Interviewer: What surface of the target does this nanobody cover?

Designer: A mostly helical, largely hydrophobic patch on the p2 response regulator binding domain-containing protein from Desulfosporosinus lacus, bordered by a strand and a loop. All structures and binding effects here come from computed models of the complex, not from measurements.

Interviewer: The target's sequence is MMLKQAKNMEREYCITIHFEESGEADNEKALLLLYCMMKFADIIHYYPTDLVSDKECARIIKEEGFRIQFKTRYEPYELRAFFSKKCSFDIDVGI

The starting nanobody is QVQLQESGGGLVQAGGSLRLSCAASGNILRIILMGWYRQAPGKEREFVASILLTGSTDYADSVKGRFTISRDNAKNTVYLQMNSLKPEDTAVYYCAVDALLRGTRFKVYQYWGQGTQVTVSS

Folding the sequences together gives this model.
């Protein structure tokens, strides 16, 4: 019983994502990342918040990274596997 | 809040072609994923093809090489070009979209069309 409870407990994370420089604009990469993450996480906050803006949002993400605050039941090692897996980008994670 | 209008279905002989269209309208900020599914009588709905906002595509094995999905982001419209049609392609074809709506927090909603009949005769 206690093990099952702990297994279902949600944890809160704050990470900064740095996308690889090739490929789509960073605001589009961020949008797709959130789309994938919402399937297993509750997205609390993210910065920059205007992901539809082509130039300003993509510039901020490239210079400062994409910051996300979210809750999930997954452990840190599972999240690192997700962010390190073959997505359309490689990610540096600061958990 | 989002409506999908499918068109282009009909009756066609085996070996023929059809082009399906689906236009999404409503309070849409960005459509992330657009796709086609089909359901034959007595069967479960099955995936046919999908296309991401970036243009990246995915196809069911049964349609690879015969069907081509494309999208027009300016019109929020998805297309399915169906070539070399076979009787087993006979089904109701449904479009579906995963859309981020205006004025919402980051939540993506899935919407379905009413379906369009495709009948392929021998």
């Amino acid at each position: 019983m206690m093990l099952k409870q702990a297994k279902n407990m949600e944890r809160e994370y704050c990470i900064t994502i740095h996308f690889e420089e090739s490929g789509e604009a960073d605001n589009e990469k961020a949008l797709l990342l959130l789309y994938c993450m919402m399937k297993f996480a509750d997205i609390i906050h993210y910065y920059p918040t205007d992901l539809v803006s082509d130039k300003e949002c993509a510039r901020i993400i490239k210079e400062e990274g994409f910051r996300i605050q979210f809750k999930t039941r997954y452990e840190p090692y599972e999240l690192r596997a997700f962010f390190s897996k073959k997505c359309s980008f490689d990610i540096d994670v600061g958990i | 809040q989002v409506q999908l209008q499918e068109s282009g279905g009909g009756l066609v002989q085996a070996g023929g072609s059809l082009r399906l269209s689906c236009a999404a309208s409503g309070n849409i900020l960005r459509i992330i994923l657009m796709g086609w599914y089909r359901q034959a009588p007595g069967k479960e709905r099955e995936f046919v093809a999908s296309i991401l906002l970036t243009g990246s595509t995915d196809y069911a094995d049964s349609v690879k090489g015969r069907f081509t999905i494309s999208r027009d982001n300016a019109k929020n419209t998805v297309y399915l070009q169906m070539n070399s049609l076979k009787p087993e392609d006979t089904a109701v074809y449904y479009c579906a979209v995963d859309a981020l709506l205006r004025g919402t927090r980051f939540k993506v909603y899935q919407y379905w069309g009413q379906g369009t009949q495709v009948t392929v005769s021998s």

Numbering each chain sequentially, without an antibody scheme, how do they meet?

Designer: In the binder's CDR1, L29 touches target V52, R30 forms a salt bridge with E28, and I32 rests on Y35. In CDR2, L53 meets target L31 and L32, and T54 meets E24. In CDR3, D98 hydrogen-bonds to target Y35, F106 lies against L31, L34, Y35 and Y46, and V108 against Y35 and M38.

Interviewer: Each mutant is built on the incumbent, the best design so far. What does R102P do?

Designer: Predicted binding is stronger, and the mutant becomes the incumbent. Neither arginine nor proline holds a steady target contact at this CDR3 position, but binder F106 now reaches target M38. Proline may help indirectly by restricting the loop's shape.

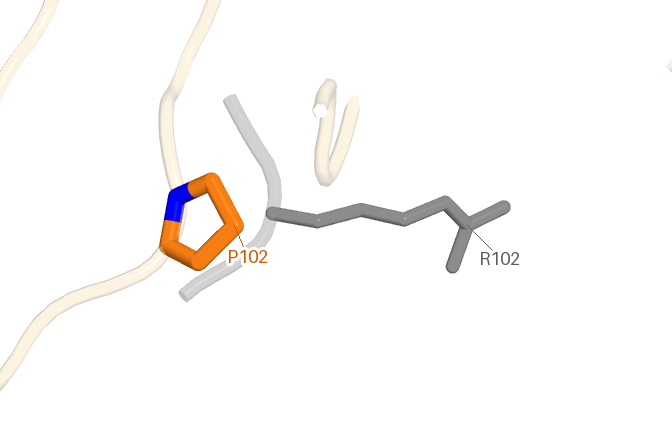
R102P, with no target residue near enough to draw; close-ups show the old side chain in gray, the new in orange and target residues in blue. Throughout, dashed lines are the polar contacts of just the one model drawn; the text follows the consensus of the predictions, so the two can differ.

Interviewer: What about V108F, further along CDR3?

Designer: It is expected to be a much weaker binder. Phenylalanine touches target Y35 and M38 as valine does, but binder F106 loses Y35, and a salt bridge from binder R105 to target D42 disappears. The ring probably crowds its neighbours.

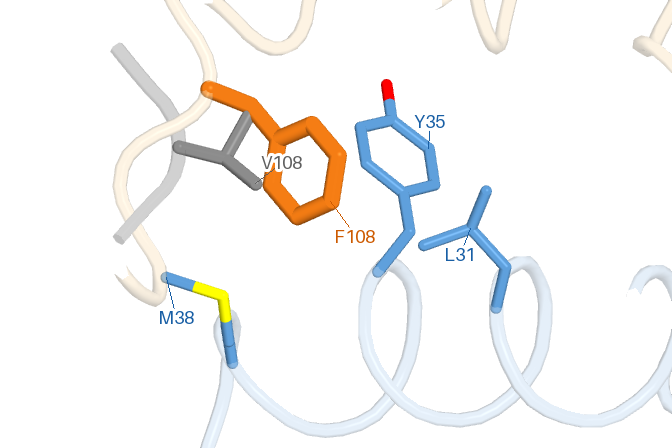
V108F with target L31, Y35 and M38.

Interviewer: And adding a hydroxyl, with F106Y?

Designer: Predicted binding is far weaker. In the incumbent, F106 sits among target L34, Y35, M38, I43 and Y46, whereas the mutant has no reliable placement on the target. A hydroxyl may be hard to accommodate in such greasy surroundings.

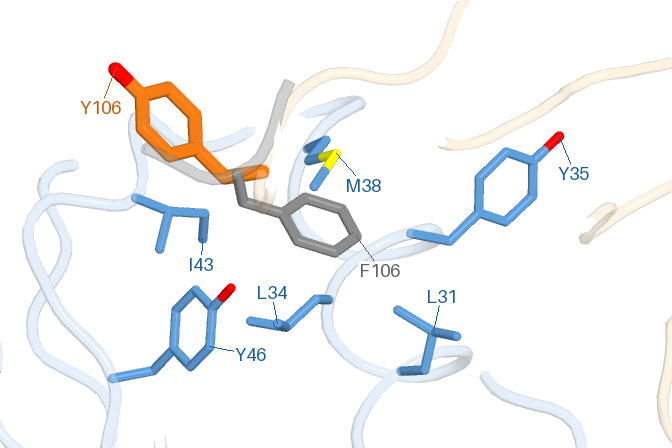
F106Y with target L31, L34, Y35, M38, I43 and Y46.

Interviewer: How does F106P compare with the incumbent?

Designer: This too is expected to bind much more weakly, and its position on the target is uncertain. Proline cannot span the patch that the phenyl ring covers, and it may also distort the CDR3 backbone.

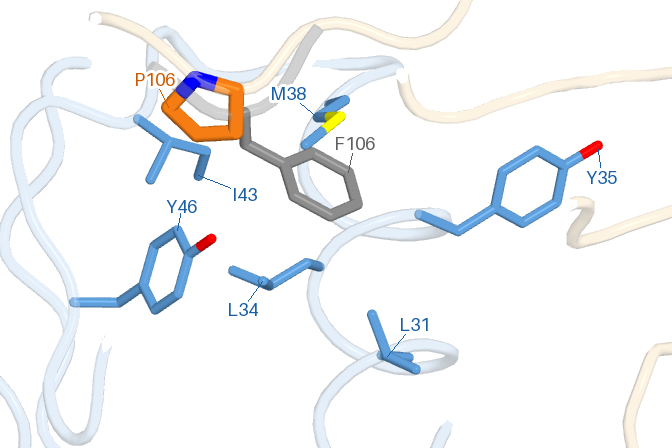
F106P with target L31, L34, Y35, M38, I43 and Y46.

Interviewer: What happens with L33I in CDR1?

Designer: Predicted binding weakens. Leucine only grazes target Y35, while isoleucine settles against it, so the contacts don't explain the result. Closer contact alone is no guarantee of a better design.

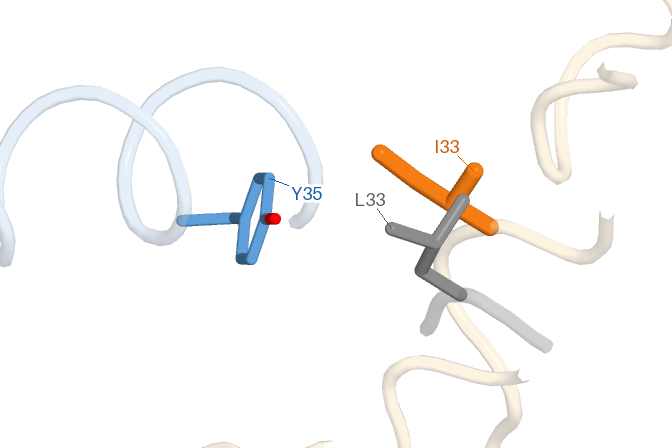
L33I with target Y35.

Interviewer: And L53Y in CDR2?

Designer: The mutant is expected to be a stronger binder and takes over as incumbent. Tyrosine keeps leucine's contacts with target E28, L31 and L32 and adds hydrogen bonds to the backbone of E28 and L32. Binder L52 also comes to rest on L32. A ring with a polar tip seems to suit this spot, where both leucine side chains and backbone partners are within reach.

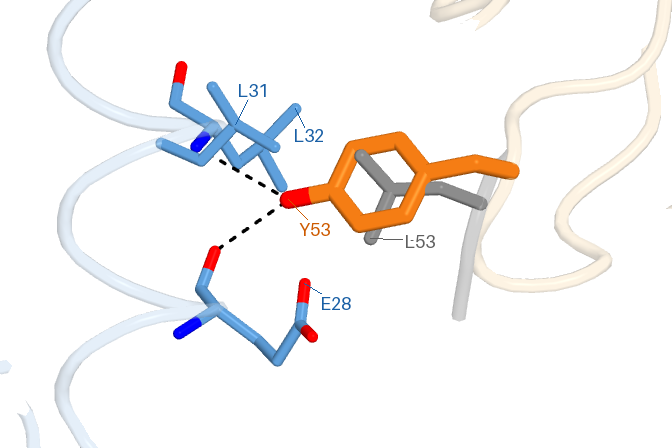
L53Y with target E28, L31 and L32.

Interviewer: With R102P/L53Y in place, what does D98V do?

Designer: It makes predicted binding much weaker. The CDR3 aspartate both touches target Y35 and hydrogen-bonds to it, and with valine the models find no convincing complex. Valine's side chain cannot make that bond, which may be central to holding the tyrosine.

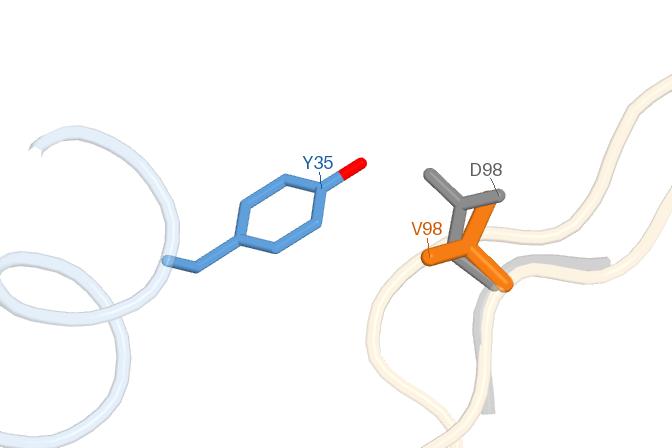
D98V, laid onto the earlier design's pose, with target Y35.

Interviewer: What comes of V108T?

Designer: Predicted binding is essentially unchanged, so the incumbent keeps valine. Threonine has nearly the same size and shape and touches the same target residues, Y35 and M38. Some polarity seems acceptable here.

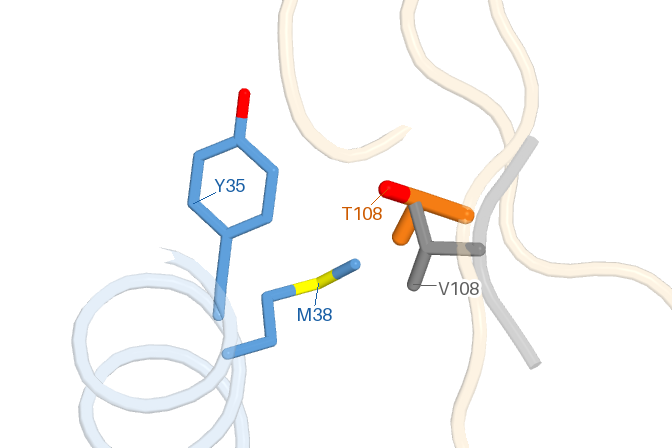
V108T with target Y35 and M38.

Interviewer: And V108F, now that the binder carries Y53?

Designer: It is expected to be a weaker binder than the incumbent. The ring adds target L31 to Y35 and M38, but binder R30 loses V52, Y53 loses L31, and F106 again loses Y35. The extra bulk appears to gain its contact at the expense of all three loops.

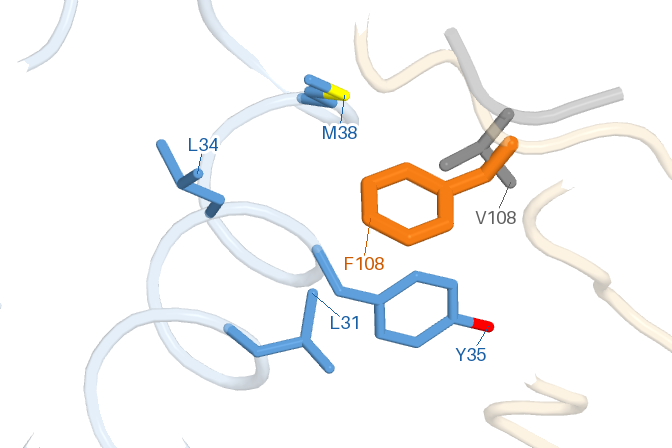
V108F with target L31, L34, Y35 and M38.

Interviewer: What does L29W do in CDR1?

Designer: Predicted binding is much weaker. Tryptophan keeps leucine's contact with target V52, bonds to that residue's backbone and reaches L31, which binder L100 now touches too. However, binder R30 loses V52, and Y53 loses its packing against E28 and its hydrogen bond to L32. Fitting the large ring seems to shift the binder away from more valuable contacts.

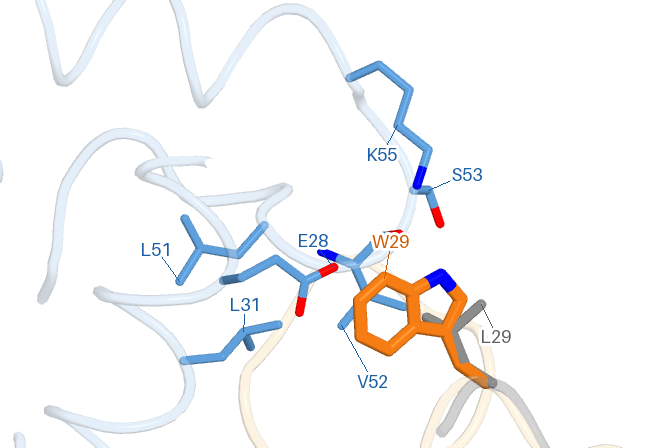
L29W, with the old binder laid onto the new pose, beside target E28, L31, L51, V52, S53 and K55.

Interviewer: How does F106L fare?

Designer: The mutant is expected to bind more weakly. Leucine still reaches target L34, M38 and Y46, but gives up phenylalanine's contacts with L31 and Y35. It has the hydrophobic character but apparently lacks the breadth to cover the patch.

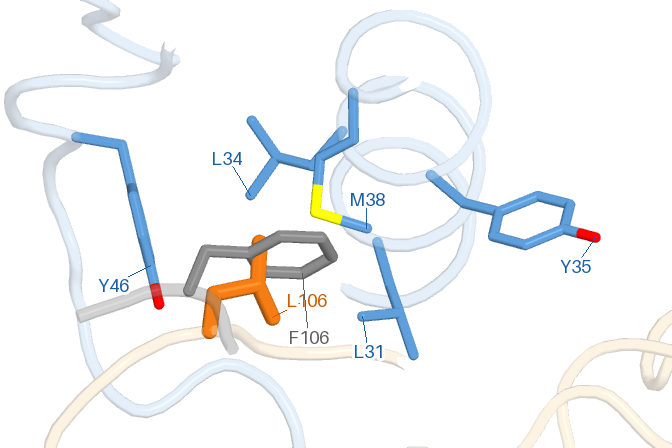
F106L with target L31, L34, Y35, M38 and Y46.

Interviewer: And L52A in CDR2?

Designer: Predicted binding is weaker. Binder L52 lies against target L32 and Y35, while alanine makes no lasting contact. Shortening the side chain probably leaves part of that hydrophobic helix face uncovered.

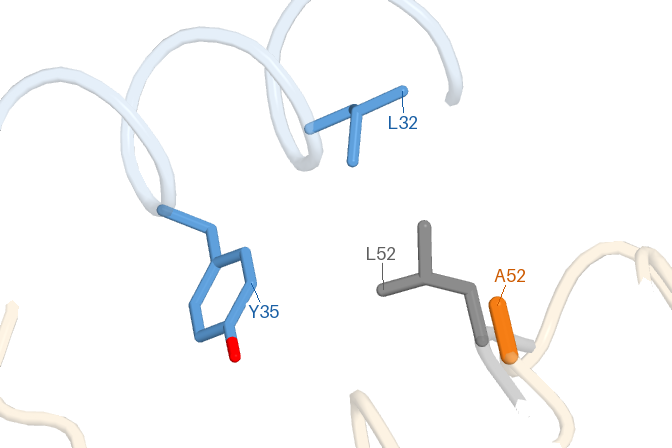
L52A with target L32 and Y35.

Interviewer: What about V108I?

Designer: It is expected to be a far weaker binder. Isoleucine touches target Y35 and M38 just as valine does, and binder Y53 loses its packing against L32. That hardly accounts for so large a drop, though together with phenylalanine and threonine it suggests little room for anything bigger than valine.

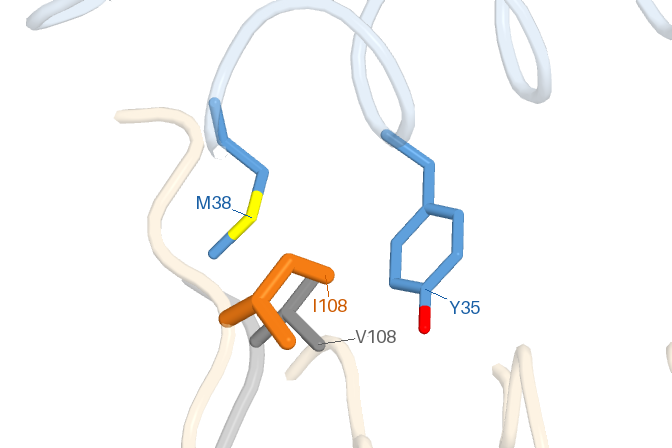
V108I with target Y35 and M38.

Interviewer: What happens with Y53K?

Designer: Predicted binding becomes much weaker. Tyrosine lies against target E28, L31 and L32 and makes two backbone hydrogen bonds, whereas the lysine mutant has no dependable pose. Despite the acidic residues nearby, a flexible, charged chain seems a poor substitute for the hydrophobic bulk of tyrosine or leucine.

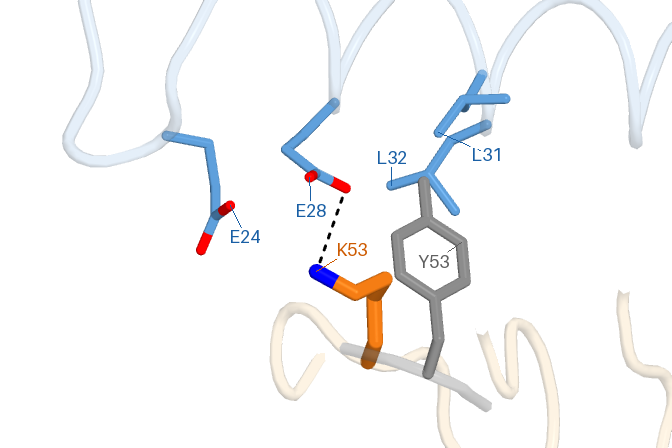
Y53K with target E24, E28, L31 and L32.

Interviewer: And R105G in CDR3?

Designer: Predicted binding is stronger, making this the new incumbent. By this stage R105 has no steady target contact, while glycine's backbone hydrogen-bonds to target Y46. Binder L29 loosens its contact with V52. Glycine's conformational freedom may let the loop turn its backbone toward the target's strand.

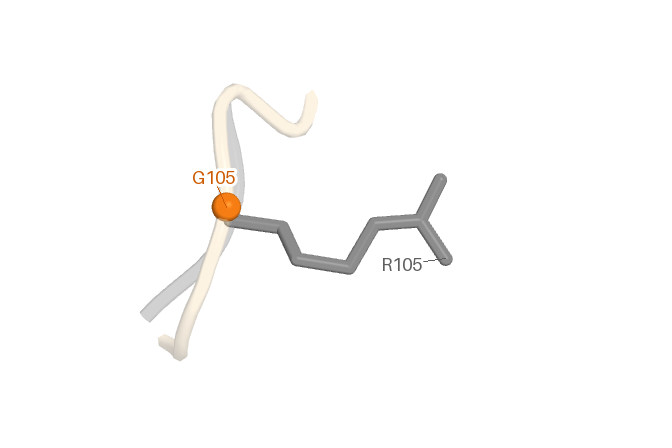
R105G, with no target residue near enough to draw.

Interviewer: Building on R102P/L53Y/R105G, what does D98T do?

Designer: The mutant is expected to be a much weaker binder, and the models cannot place it with confidence. Threonine can form hydrogen bonds, yet like valine it fails to stand in for aspartate at target Y35. The carboxylate's charge or geometry probably matters, although both replacements also branch close to the backbone.

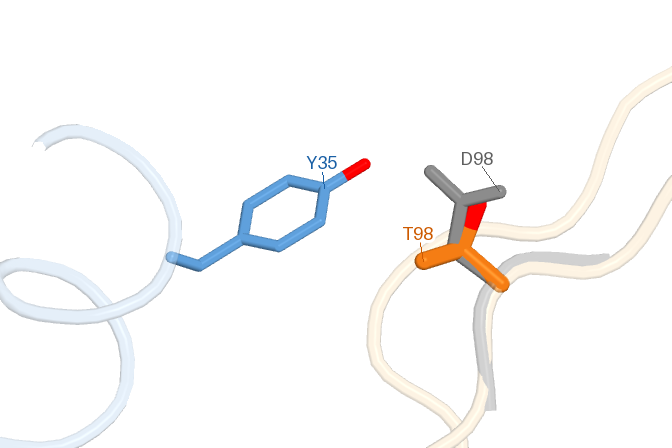
D98T, laid onto the earlier design's pose, with target Y35.

Interviewer: What about R30F in CDR1?

Designer: Predicted binding is far weaker. Phenylalanine retains arginine's contacts with target L31 and V52 but cannot form the salt bridge to E28. Binder L29 regains V52, while Y53 loses its packing against E28 and G105 its bond to Y46. Arginine seems to serve twice here, with a hydrophobic stem and a charged tip.

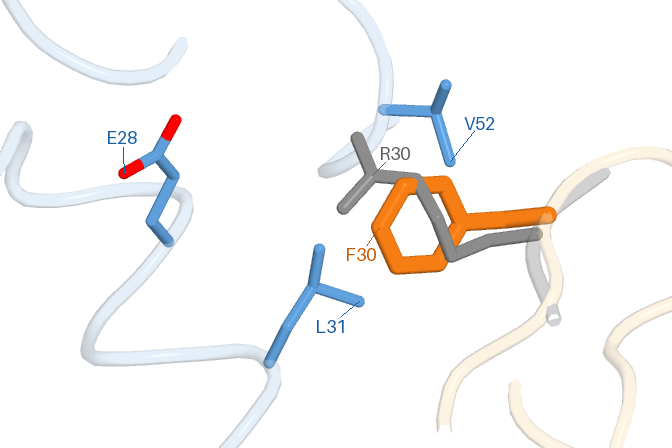
R30F with target E28, L31 and V52.

Interviewer: How does F106L behave next to G105?

Designer: Again it is expected to be a weaker binder. Leucine keeps target L34, M38 and Y46 and misses L31 and Y35. Binder L29 recovers V52, but G105's hydrogen bond to Y46 is lost, so the phenyl ring may also help position the neighbouring backbone.

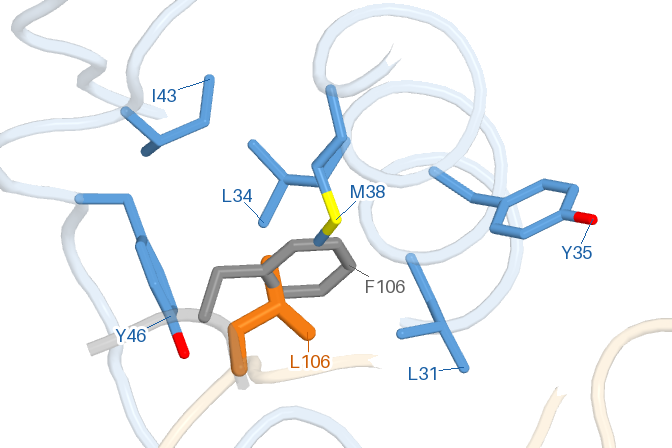
F106L with target L31, L34, Y35, M38, I43 and Y46.

Interviewer: And L29F?

Designer: Predicted binding is much weaker. Leucine only brushes target V52 and S53, and phenylalanine sits more firmly on V52. Yet binder Y53 loses its packing against E28 and its bond to L32, and G105 loses its bond to Y46. As with tryptophan, a ring at this edge seems to unsettle the rest of the interface.

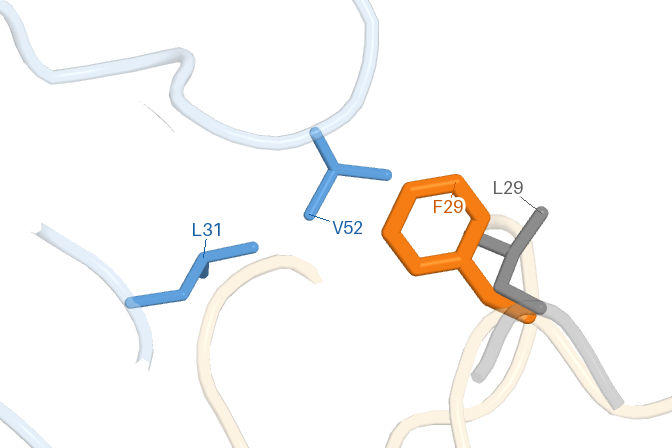
L29F, with the old binder laid onto the new pose, beside target L31 and V52.

Interviewer: Which design comes out best overall?

Designer: The one carrying L53Y/R102P/R105G. It is expected to be a far stronger binder than the starting nanobody, and its interface is modelled with confidence. Its sequence is QVQLQESGGGLVQAGGSLRLSCAASGNILRIILMGWYRQAPGKEREFVASILYTGSTDYADSVKGRFTISRDNAKNTVYLQMNSLKPEDTAVYYCAVDALLPGTGFKVYQYWGQGTQVTVSS

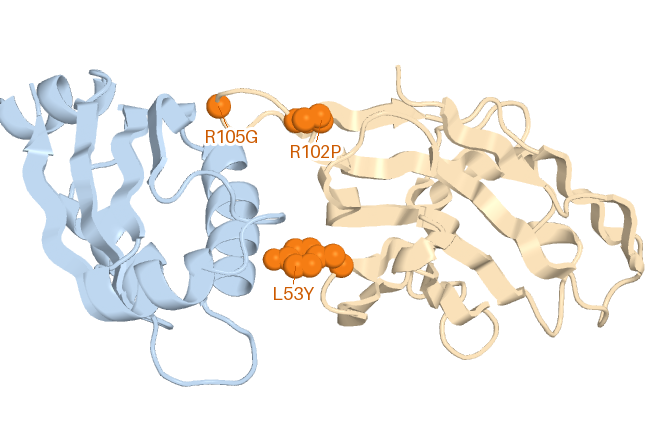
The whole final complex, with the target in pale blue, the binder in pale orange and side chains that differ from the start as orange spheres.

Interviewer: So what does this target want from a binder?

Designer: The predictions favor close packing around target Y35, supported by a few well-placed polar bonds. Binder I32, L33, L52, D98, F106 and V108 all meet that tyrosine. They favor aspartate at 98 for its hydrogen bond, phenylalanine at 106 to span target L31, L34, Y35, M38 and Y46, leucine at 33 and 52, and a compact valine or threonine at 108.

Around target E28, they favor arginine at binder position 30 for the salt bridge and tyrosine at 53 for packing and backbone hydrogen bonds. In CDR3, proline at 102 and glycine at 105 are preferred, probably for the loop shape they allow, with glycine bonding to target Y46.

They disfavor aromatic rings at binder positions 29 and 30, anything larger than valine at 108, lysine at 53, and trimming or hydroxylating the ring at 106. Above all, they warn against gaining one local contact while losing established ones elsewhere.